User: A phenylalanine on a β-strand marks the site of interest on the DUF4136 domain-containing protein from Marinoscillum.

The target is: MSNRISSPDKSSLFLLLFSFLFSCHPKVVDFVNTKSNFNAFDSYLVVNFKANQTDISEEGRKILSEIEQNIHLEMNRRAYRPINTNPDLVVRYELISNQAIKTQQNNYGYSPYSTFPSQSYITVKAVLESALLIEITDVKTKKLVWQASVDMDKYTKKSKQEEIIKDAVTNLFDTYLYRANSNTPDESLISAK

The starting 63-residue minibinder is: MVELLSPNRVRIYFKDPDGDYFHMRITKEFFEDLGGDFFKENLGFSEKENEETVAKVRELLKL

Predicted complex (target, then binder):
Amino acid sequence: MSNRISSPDKSSLFLLLFSFLFSCHPKVVDFVNTKSNFNAFDSYLVVNFKANQTDISEEGRKILSEIEQNIHLEMNRRAYRPINTNPDLVVRYELISNQAIKTQQNNYGYSPYSTFPSQSYITVKAVLESALLIEITDVKTKKLVWQASVDMDKYTKKSKQEEIIKDAVTNLFDTYLYRANSNTPDESLISAK
Amino acid sequence: MVELLSPNRVRIYFKDPDGDYFHMRITKEFFEDLGGDFFKENLGFSEKENEETVAKVRELLKL
Repeated sequence: MSNRISSPDKSSLFLLLFSFLFSCHPKVVDFVNTKSNFNAFDSYLVVNFKANQTDISEEGRKILSEIEQNIHLEMNRRAYRPINTNPDLVVRYELISNQAIKTQQNNYGYSPYSTFPSQSYITVKAVLESALLIEITDVKTKKLVWQASVDMDKYTKKSKQEEIIKDAVTNLFDTYLYRANSNTPDESLISAK
Repeated sequence: MVELLSPNRVRIYFKDPDGDYFHMRITKEFFEDLGGDFFKENLGFSEKENEETVAKVRELLKL
């Protein structure tokens, strides 16, 4: 008398996954000044020269605050330190619309850094109808270190505002691969997907 | 100088009006929205540099 448990036949067939479902390539452009002394950079100040408008809605203020929070997260990941006086870097951000580009060249600021050269107009002047721009400037030399812009029109779907803003800032900072006090780019800073 | 970085991205080396050396990186989708004079009008390229850059980017991105 023998009892046996027979193995069932098996077939393992897994249908492939659509890996390209992930990928909507946003319209991103960045500029890097390759002569920047990244080894000398440790501290930063975030600015928005248009943030002094007193008629900004509560929703508008929340959007600006979310952008700034995500900028701080990305700078902190890179070991930069926020400071209000004598920073090494100024990190400027701006939400840009096509109407604002057509009717205003620049800017206002109440910041001592608002007189830096207007390299911020290089990328968005004629192309993006709605954009988030982030720019890093070396305070000592007054020269651009990095600037990046992303098209915000692709984010009009049902996504939550917080996720839209995080994704936009993440996509921009995926082009800035420098840590504080290092001239060596670090590709591990690119967001895990 | 223009380099292909991936099927959808190029790097463009240039010297800005102040004499600093930059590279810019653009996606194919960004480039497709540019006017034909973008580099001349916005980055200080000569007419010849603009035309050569547009042609090279189109070649590398298979446009």

How should I read the comparisons?

Advisor: All structures and binding effects are computed estimates, untested by experiment. Each design is compared with the baseline, the best design so far.

User: Does mutating binder threonine 27 to proline disrupt association?

Advisor: No, predicted association is about unchanged. Neither version of this third-strand position yields a reliable bound model, so contacts offer no explanation.

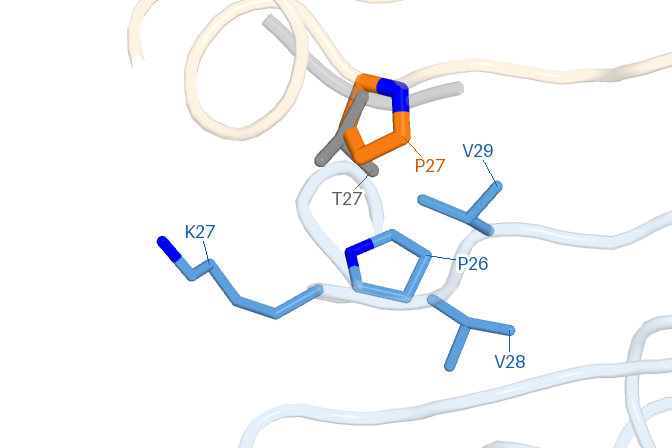
Threonine 27 (gray) to proline (orange), with target Pro26, Lys27, Val28 and Val29 in blue. Only one of the repeated predictions is pictured each time, with dashes for its possible hydrogen bonds; some don't hold up in repeat predictions, and the text doesn't count them.

User: Is the binder worse after aspartate 20 to glutamate plus phenylalanine 30 to valine?

Advisor: Yes, it is predicted to bind worse. The mutations, in the third strand and first helix respectively, arrive together, and the binder's placement remains uncertain.

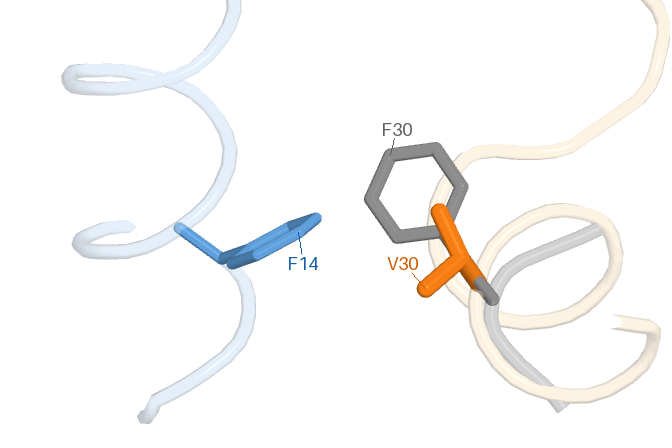
Phenylalanine 30 to valine, with target Phe14 and the old binder overlaid on the new pose.

User: Is phenylalanine 14 to glutamine a gain, a loss or neutral?

Advisor: A predicted loss. The binder's second strand gives up a hydrophobic ring, but there are no dependable contacts to interpret.

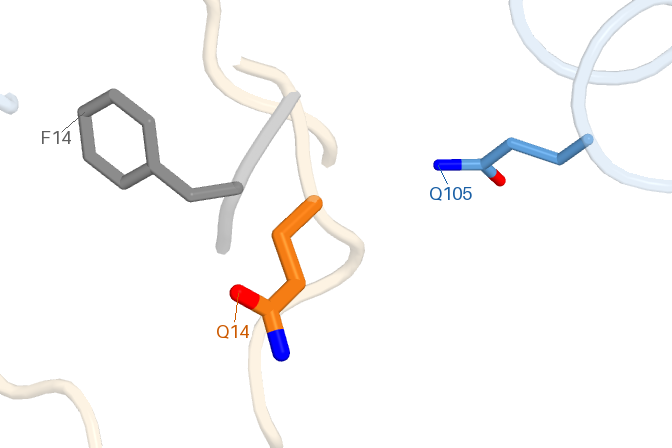
Phenylalanine 14 to glutamine, with target Gln105 and the old binder overlaid on the new pose.

User: True or false: histidine 23 to lysine binds about as well as the baseline?

Advisor: False; modelled binding is worse. Neither version of the third strand docks convincingly, leaving the cause open.

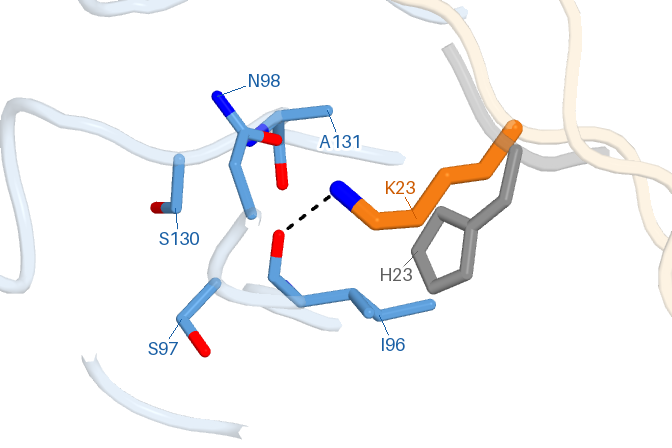
Histidine 23 to lysine, overlaid on the new pose near target Ile96, Ser97 and Asn98.

User: Does aspartate 20 to glutamate alone disrupt association?

Advisor: Yes, predicted association weakens. The side chain lengthens and keeps its charge, but its partners cannot be assigned.

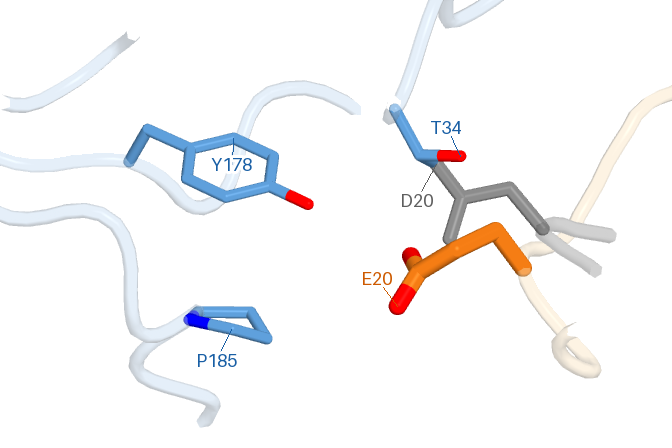
Aspartate 20 to glutamate, overlaid on the new pose near target Thr34, Tyr178 and Pro185.

User: Does phenylalanine 30 to asparagine make a worse binder?

Advisor: Yes, it is expected to bind worse. The first helix may need a hydrophobic group here, though no trustworthy complex shows why.

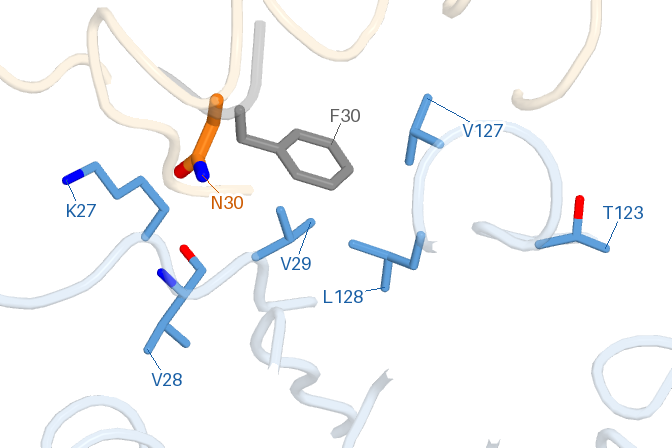
Phenylalanine 30 to asparagine, with target Val29, Thr123 and Val127.

User: Label leucine 43 to isoleucine as gain, loss or neutral.

Advisor: Neutral, by prediction. Ile43, in the binder's second helix, rests against target Phe31, whereas the baseline has no settled placement. The mutation is not kept.

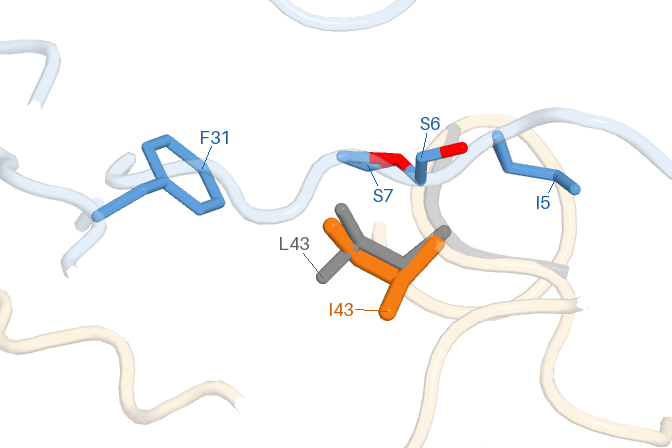
Leucine 43 to isoleucine, overlaid on the new pose near target Ile5 and Phe31.

User: Claim: phenylalanine 30 to valine alone matches the baseline. True or false?

Advisor: False; computed binding is worse, again without reliable docking. Since polar asparagine and hydrophobic valine both lose, the ring's size or shape may matter.

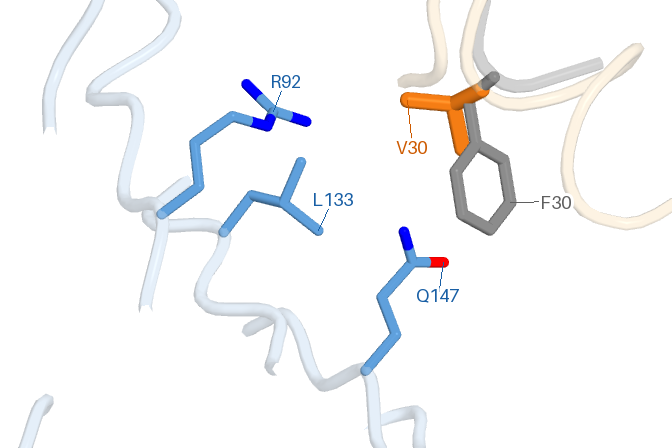
Phenylalanine 30 to valine, overlaid on the new pose near target Arg92, Leu133 and Gln147.

User: Do histidine 23 to isoleucine and phenylalanine 38 to tyrosine together disrupt association?

Advisor: No, predicted association improves greatly, and this design becomes the baseline. The binder now has a defined placement. Its Ile23 forms a backbone hydrogen bond with the backbone of target Val32 and packs against Thr34, while its Tyr38, in the second helix, only grazes target Phe31 and Thr123.

Isoleucine's branched side chain favors strand geometry and may help the binder's strand pair with the target's. Neither mutation appears alone, however, so the credit belongs to the pair.

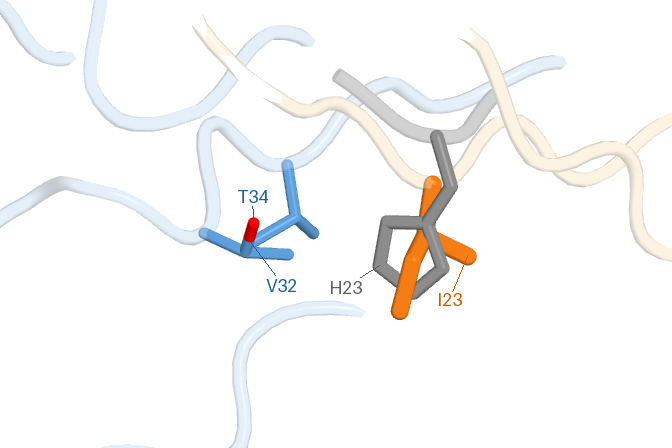
Histidine 23 to isoleucine, with target Val32 and Thr34.

User: Is the binder worse after aspartate 33 to lysine?

Advisor: No, it is predicted to bind better, and the mutation is kept. In the binder's first helix, Asp33 forms a salt bridge with target Lys27; Lys33 instead pairs with target Asp151 and lies against Val127. Lysine plausibly suits this spot by offering both a positive tip and a hydrocarbon stem.

Elsewhere, binder Thr27 gains contact with target Lys27, while binder Asn8 and Met24 lose theirs with target His25 and Val29, respectively.

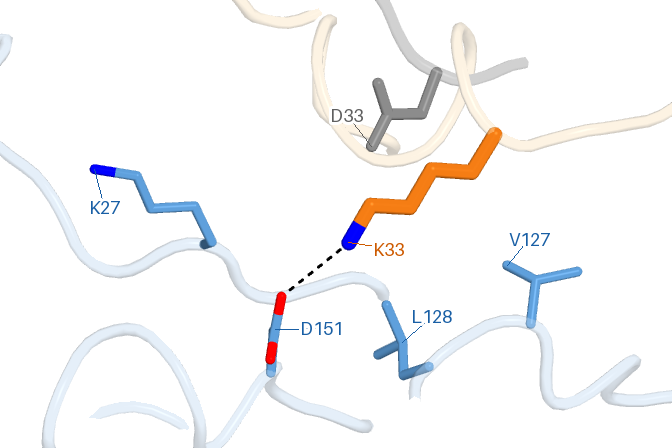
Aspartate 33 to lysine, with target Lys27, Val127, Leu128 and Asp151.

User: Gain, loss or neutral: phenylalanine 22 to leucine with arginine 25 to phenylalanine?

Advisor: A large predicted loss, with no reliable complex. On the baseline's third strand, Phe22 nestles against target Phe31, Val32, Asn33 and Leu144, and Arg25 holds target Asp30 through backbone hydrogen bonding and a salt bridge. Reduced packing, the missing charge or both could be responsible.

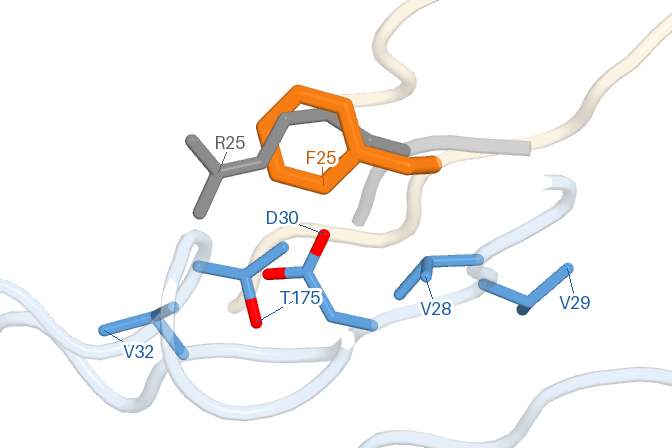
Arginine 25 to phenylalanine, overlaid on the earlier pose near target Val28, Asp30 and Val32.

User: True or false: phenylalanine 22 to tyrosine leaves binding about equal?

Advisor: False; modelled binding is worse. Tyr22 retains target Val32, Asn33 and Leu144 as neighbors but loses Phe31. The added hydroxyl may fit poorly in these largely nonpolar surroundings.

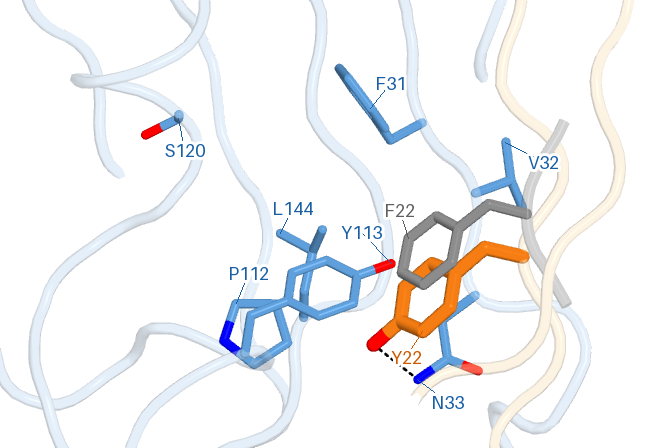
Phenylalanine 22 to tyrosine, with target Phe31, Val32, Asn33 and Leu144.

User: Does glutamate 29 to aspartate with asparagine 42 to tyrosine disrupt association?

Advisor: Yes, predicted association weakens. Glu29, in the binder's first helix, forms a salt bridge with target Lys154, whereas Asp29 lies against target Lys27. Binder position 42, in the second helix, touches target Thr123 either way.

Target Lys27 also trades contact with binder Thr27 for Phe30 and sits near binder Lys33, while binder Met24 regains target Val29. Aspartate's shorter reach and repulsion between the lysines may contribute, but neither mutation is isolated.

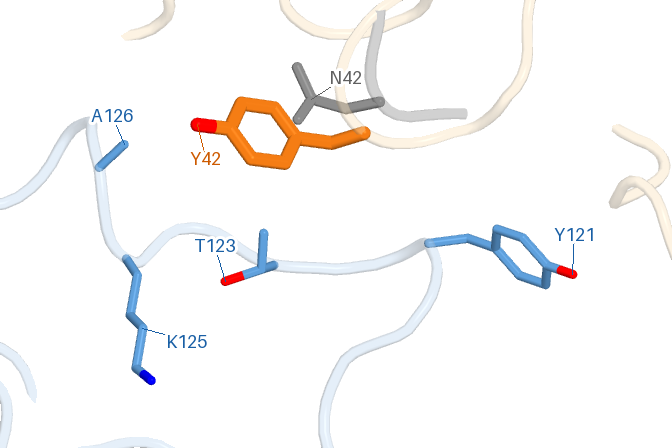
Asparagine 42 to tyrosine, with target Tyr121, Thr123 and Lys125.

User: Is the binder worse after aspartate 16 to serine plus leucine 43 to isoleucine?

Advisor: Yes, far worse by prediction, and its placement becomes uncertain. In the baseline, second-strand Asp16 brushes target Tyr121, and Leu43 sits against target Phe31 and Ile122. Ile43 is neutral in the starting binder, but that different context cannot pin the loss on Ser16.

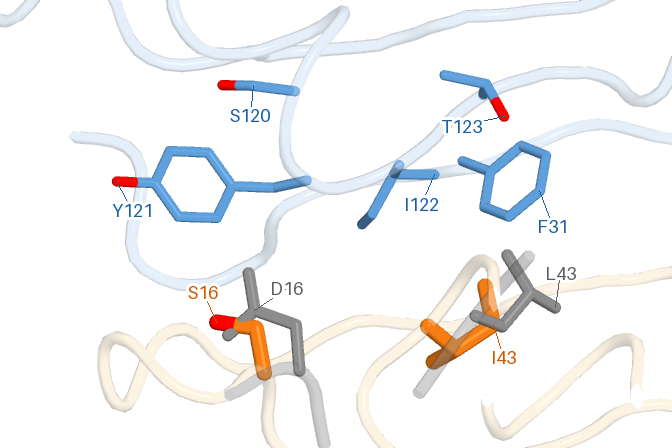
Leucine 43 to isoleucine and aspartate 16 to serine, with target Phe31, Tyr121 and Ile122.

User: How would you label arginine 9 to isoleucine?

Advisor: A large predicted loss. Arg9, on the binder's second strand, forms a salt bridge with target Asp30; Ile9 merely skims target Ser23 and His25. Binder Gly19 gains a backbone hydrogen bond to target Lys35, and binder Thr27 loses target Lys27. Removing the charge pair is the likeliest cause.

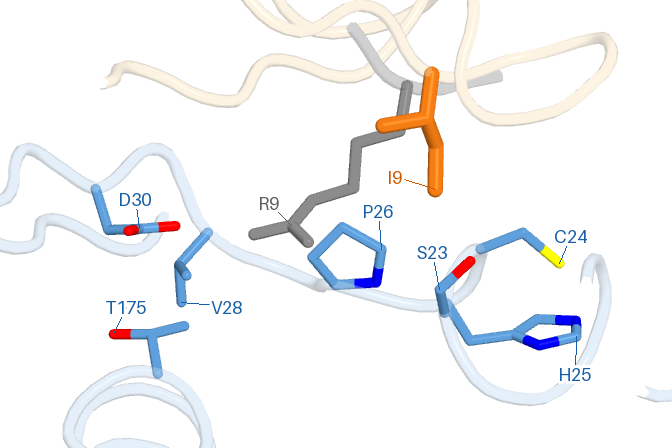
Arginine 9 to isoleucine, with target Ser23, His25 and Asp30.

User: Claim: aspartate 20 to tyrosine with glutamate 41 to aspartate matches the baseline. True or false?

Advisor: False; computed binding is far worse, with no dependable docking. Binder Asp20 hydrogen-bonds to target Asn33, contacts Lys35 and forms a salt bridge with Lys143. Binder Glu41, in the second helix, has no consistent target contact. That suggests the lost charge at position 20 matters, though the pair cannot prove it.

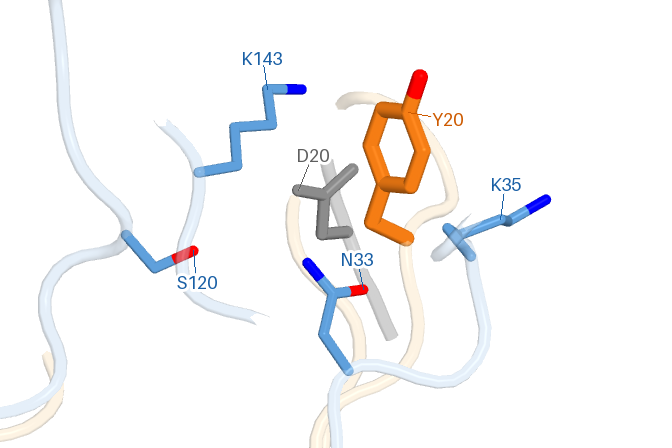
Aspartate 20 to tyrosine, overlaid on the earlier pose near target Asn33, Lys35 and Lys143.

User: Do proline 7 to leucine and glutamate 29 to isoleucine disrupt association?

Advisor: Yes, predicted association falls sharply, and no clear binding arrangement remains. Isoleucine cannot reproduce Glu29's salt bridge with target Lys154. Binder Pro7 has no steady partner on the target but may shape its own loop, so either mutation could contribute.

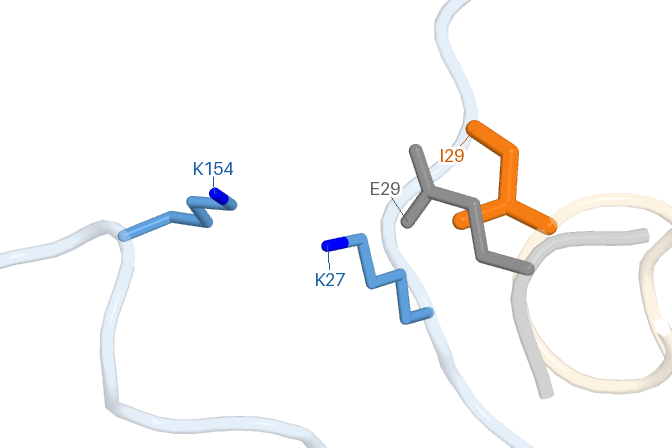
Glutamate 29 to isoleucine, with target Lys27 and Lys154.

User: Is the binder worse after tyrosine 21 to leucine?

Advisor: No, it is predicted to bind better, and the mutation is kept. Both residues make the same backbone hydrogen bonds from the third strand to target Thr34, so the contacts do not explain the gain.

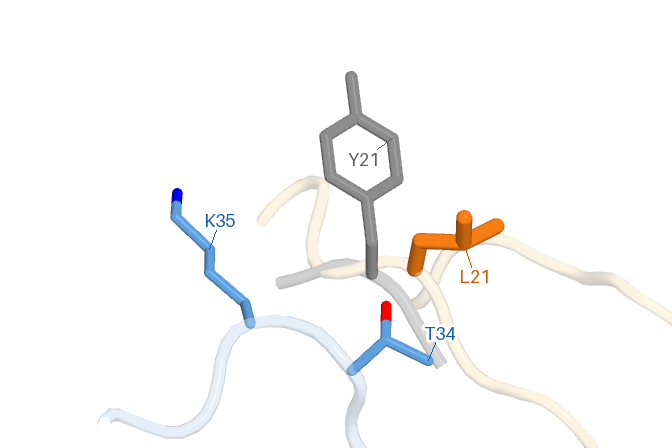
Tyrosine 21 to leucine, with target Thr34 and Lys35.

User: Which design is best overall?

Advisor: It combines histidine 23 to isoleucine, phenylalanine 38 to tyrosine, aspartate 33 to lysine and tyrosine 21 to leucine. It is predicted to bind far better than the start, with a confidently modelled interface.

Its sequence is: MVELLSPNRVRIYFKDPDGDLFIMRITKEFFEKLGGDYFKENLGFSEKENEETVAKVRELLKL

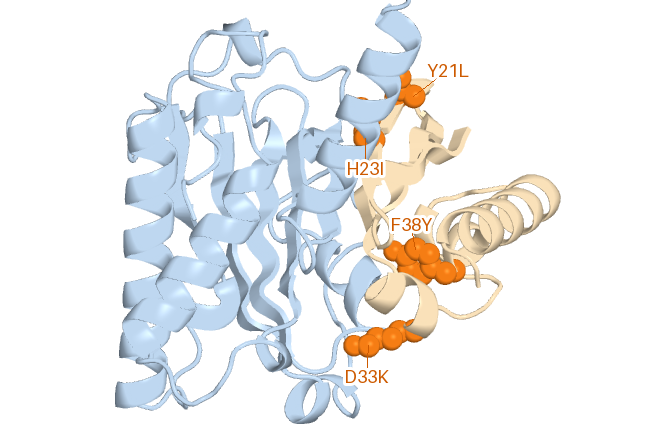
The final complex, with the target pale blue, the binder pale orange and the mutated side chains as orange spheres.

User: What does this target want from a binder?

Advisor: The predictions favor strand pairing, with binder Leu21, Ile23 and Arg25 bonding backbone to backbone with target Thr34, Val32 and Asp30. Aliphatic side chains suit positions 21 and 23, although Ile23's benefit is seen only alongside Tyr38, which in the final model hydrogen-bonds to the backbone of target Thr123.

They also favor hydrophobic packing around that strand: binder Phe14 and Met24 against target Phe31, binder Phe22 against target Val32 and Leu144, and binder Phe30 and Leu34 against target Val127.

Complementary charges complete the interface, with binder Asp20, Arg25, Glu29 and Lys33 meeting target Lys143, Asp30, Lys154 and Asp151, respectively. Binder Arg9 also appears worth keeping, though its salt bridge is absent from the final model.

The predictions argue against adding a hydroxyl to binder Phe22, shrinking Phe30, or replacing those charged residues with hydrophobic ones, although much of the evidence on charge comes from paired mutations.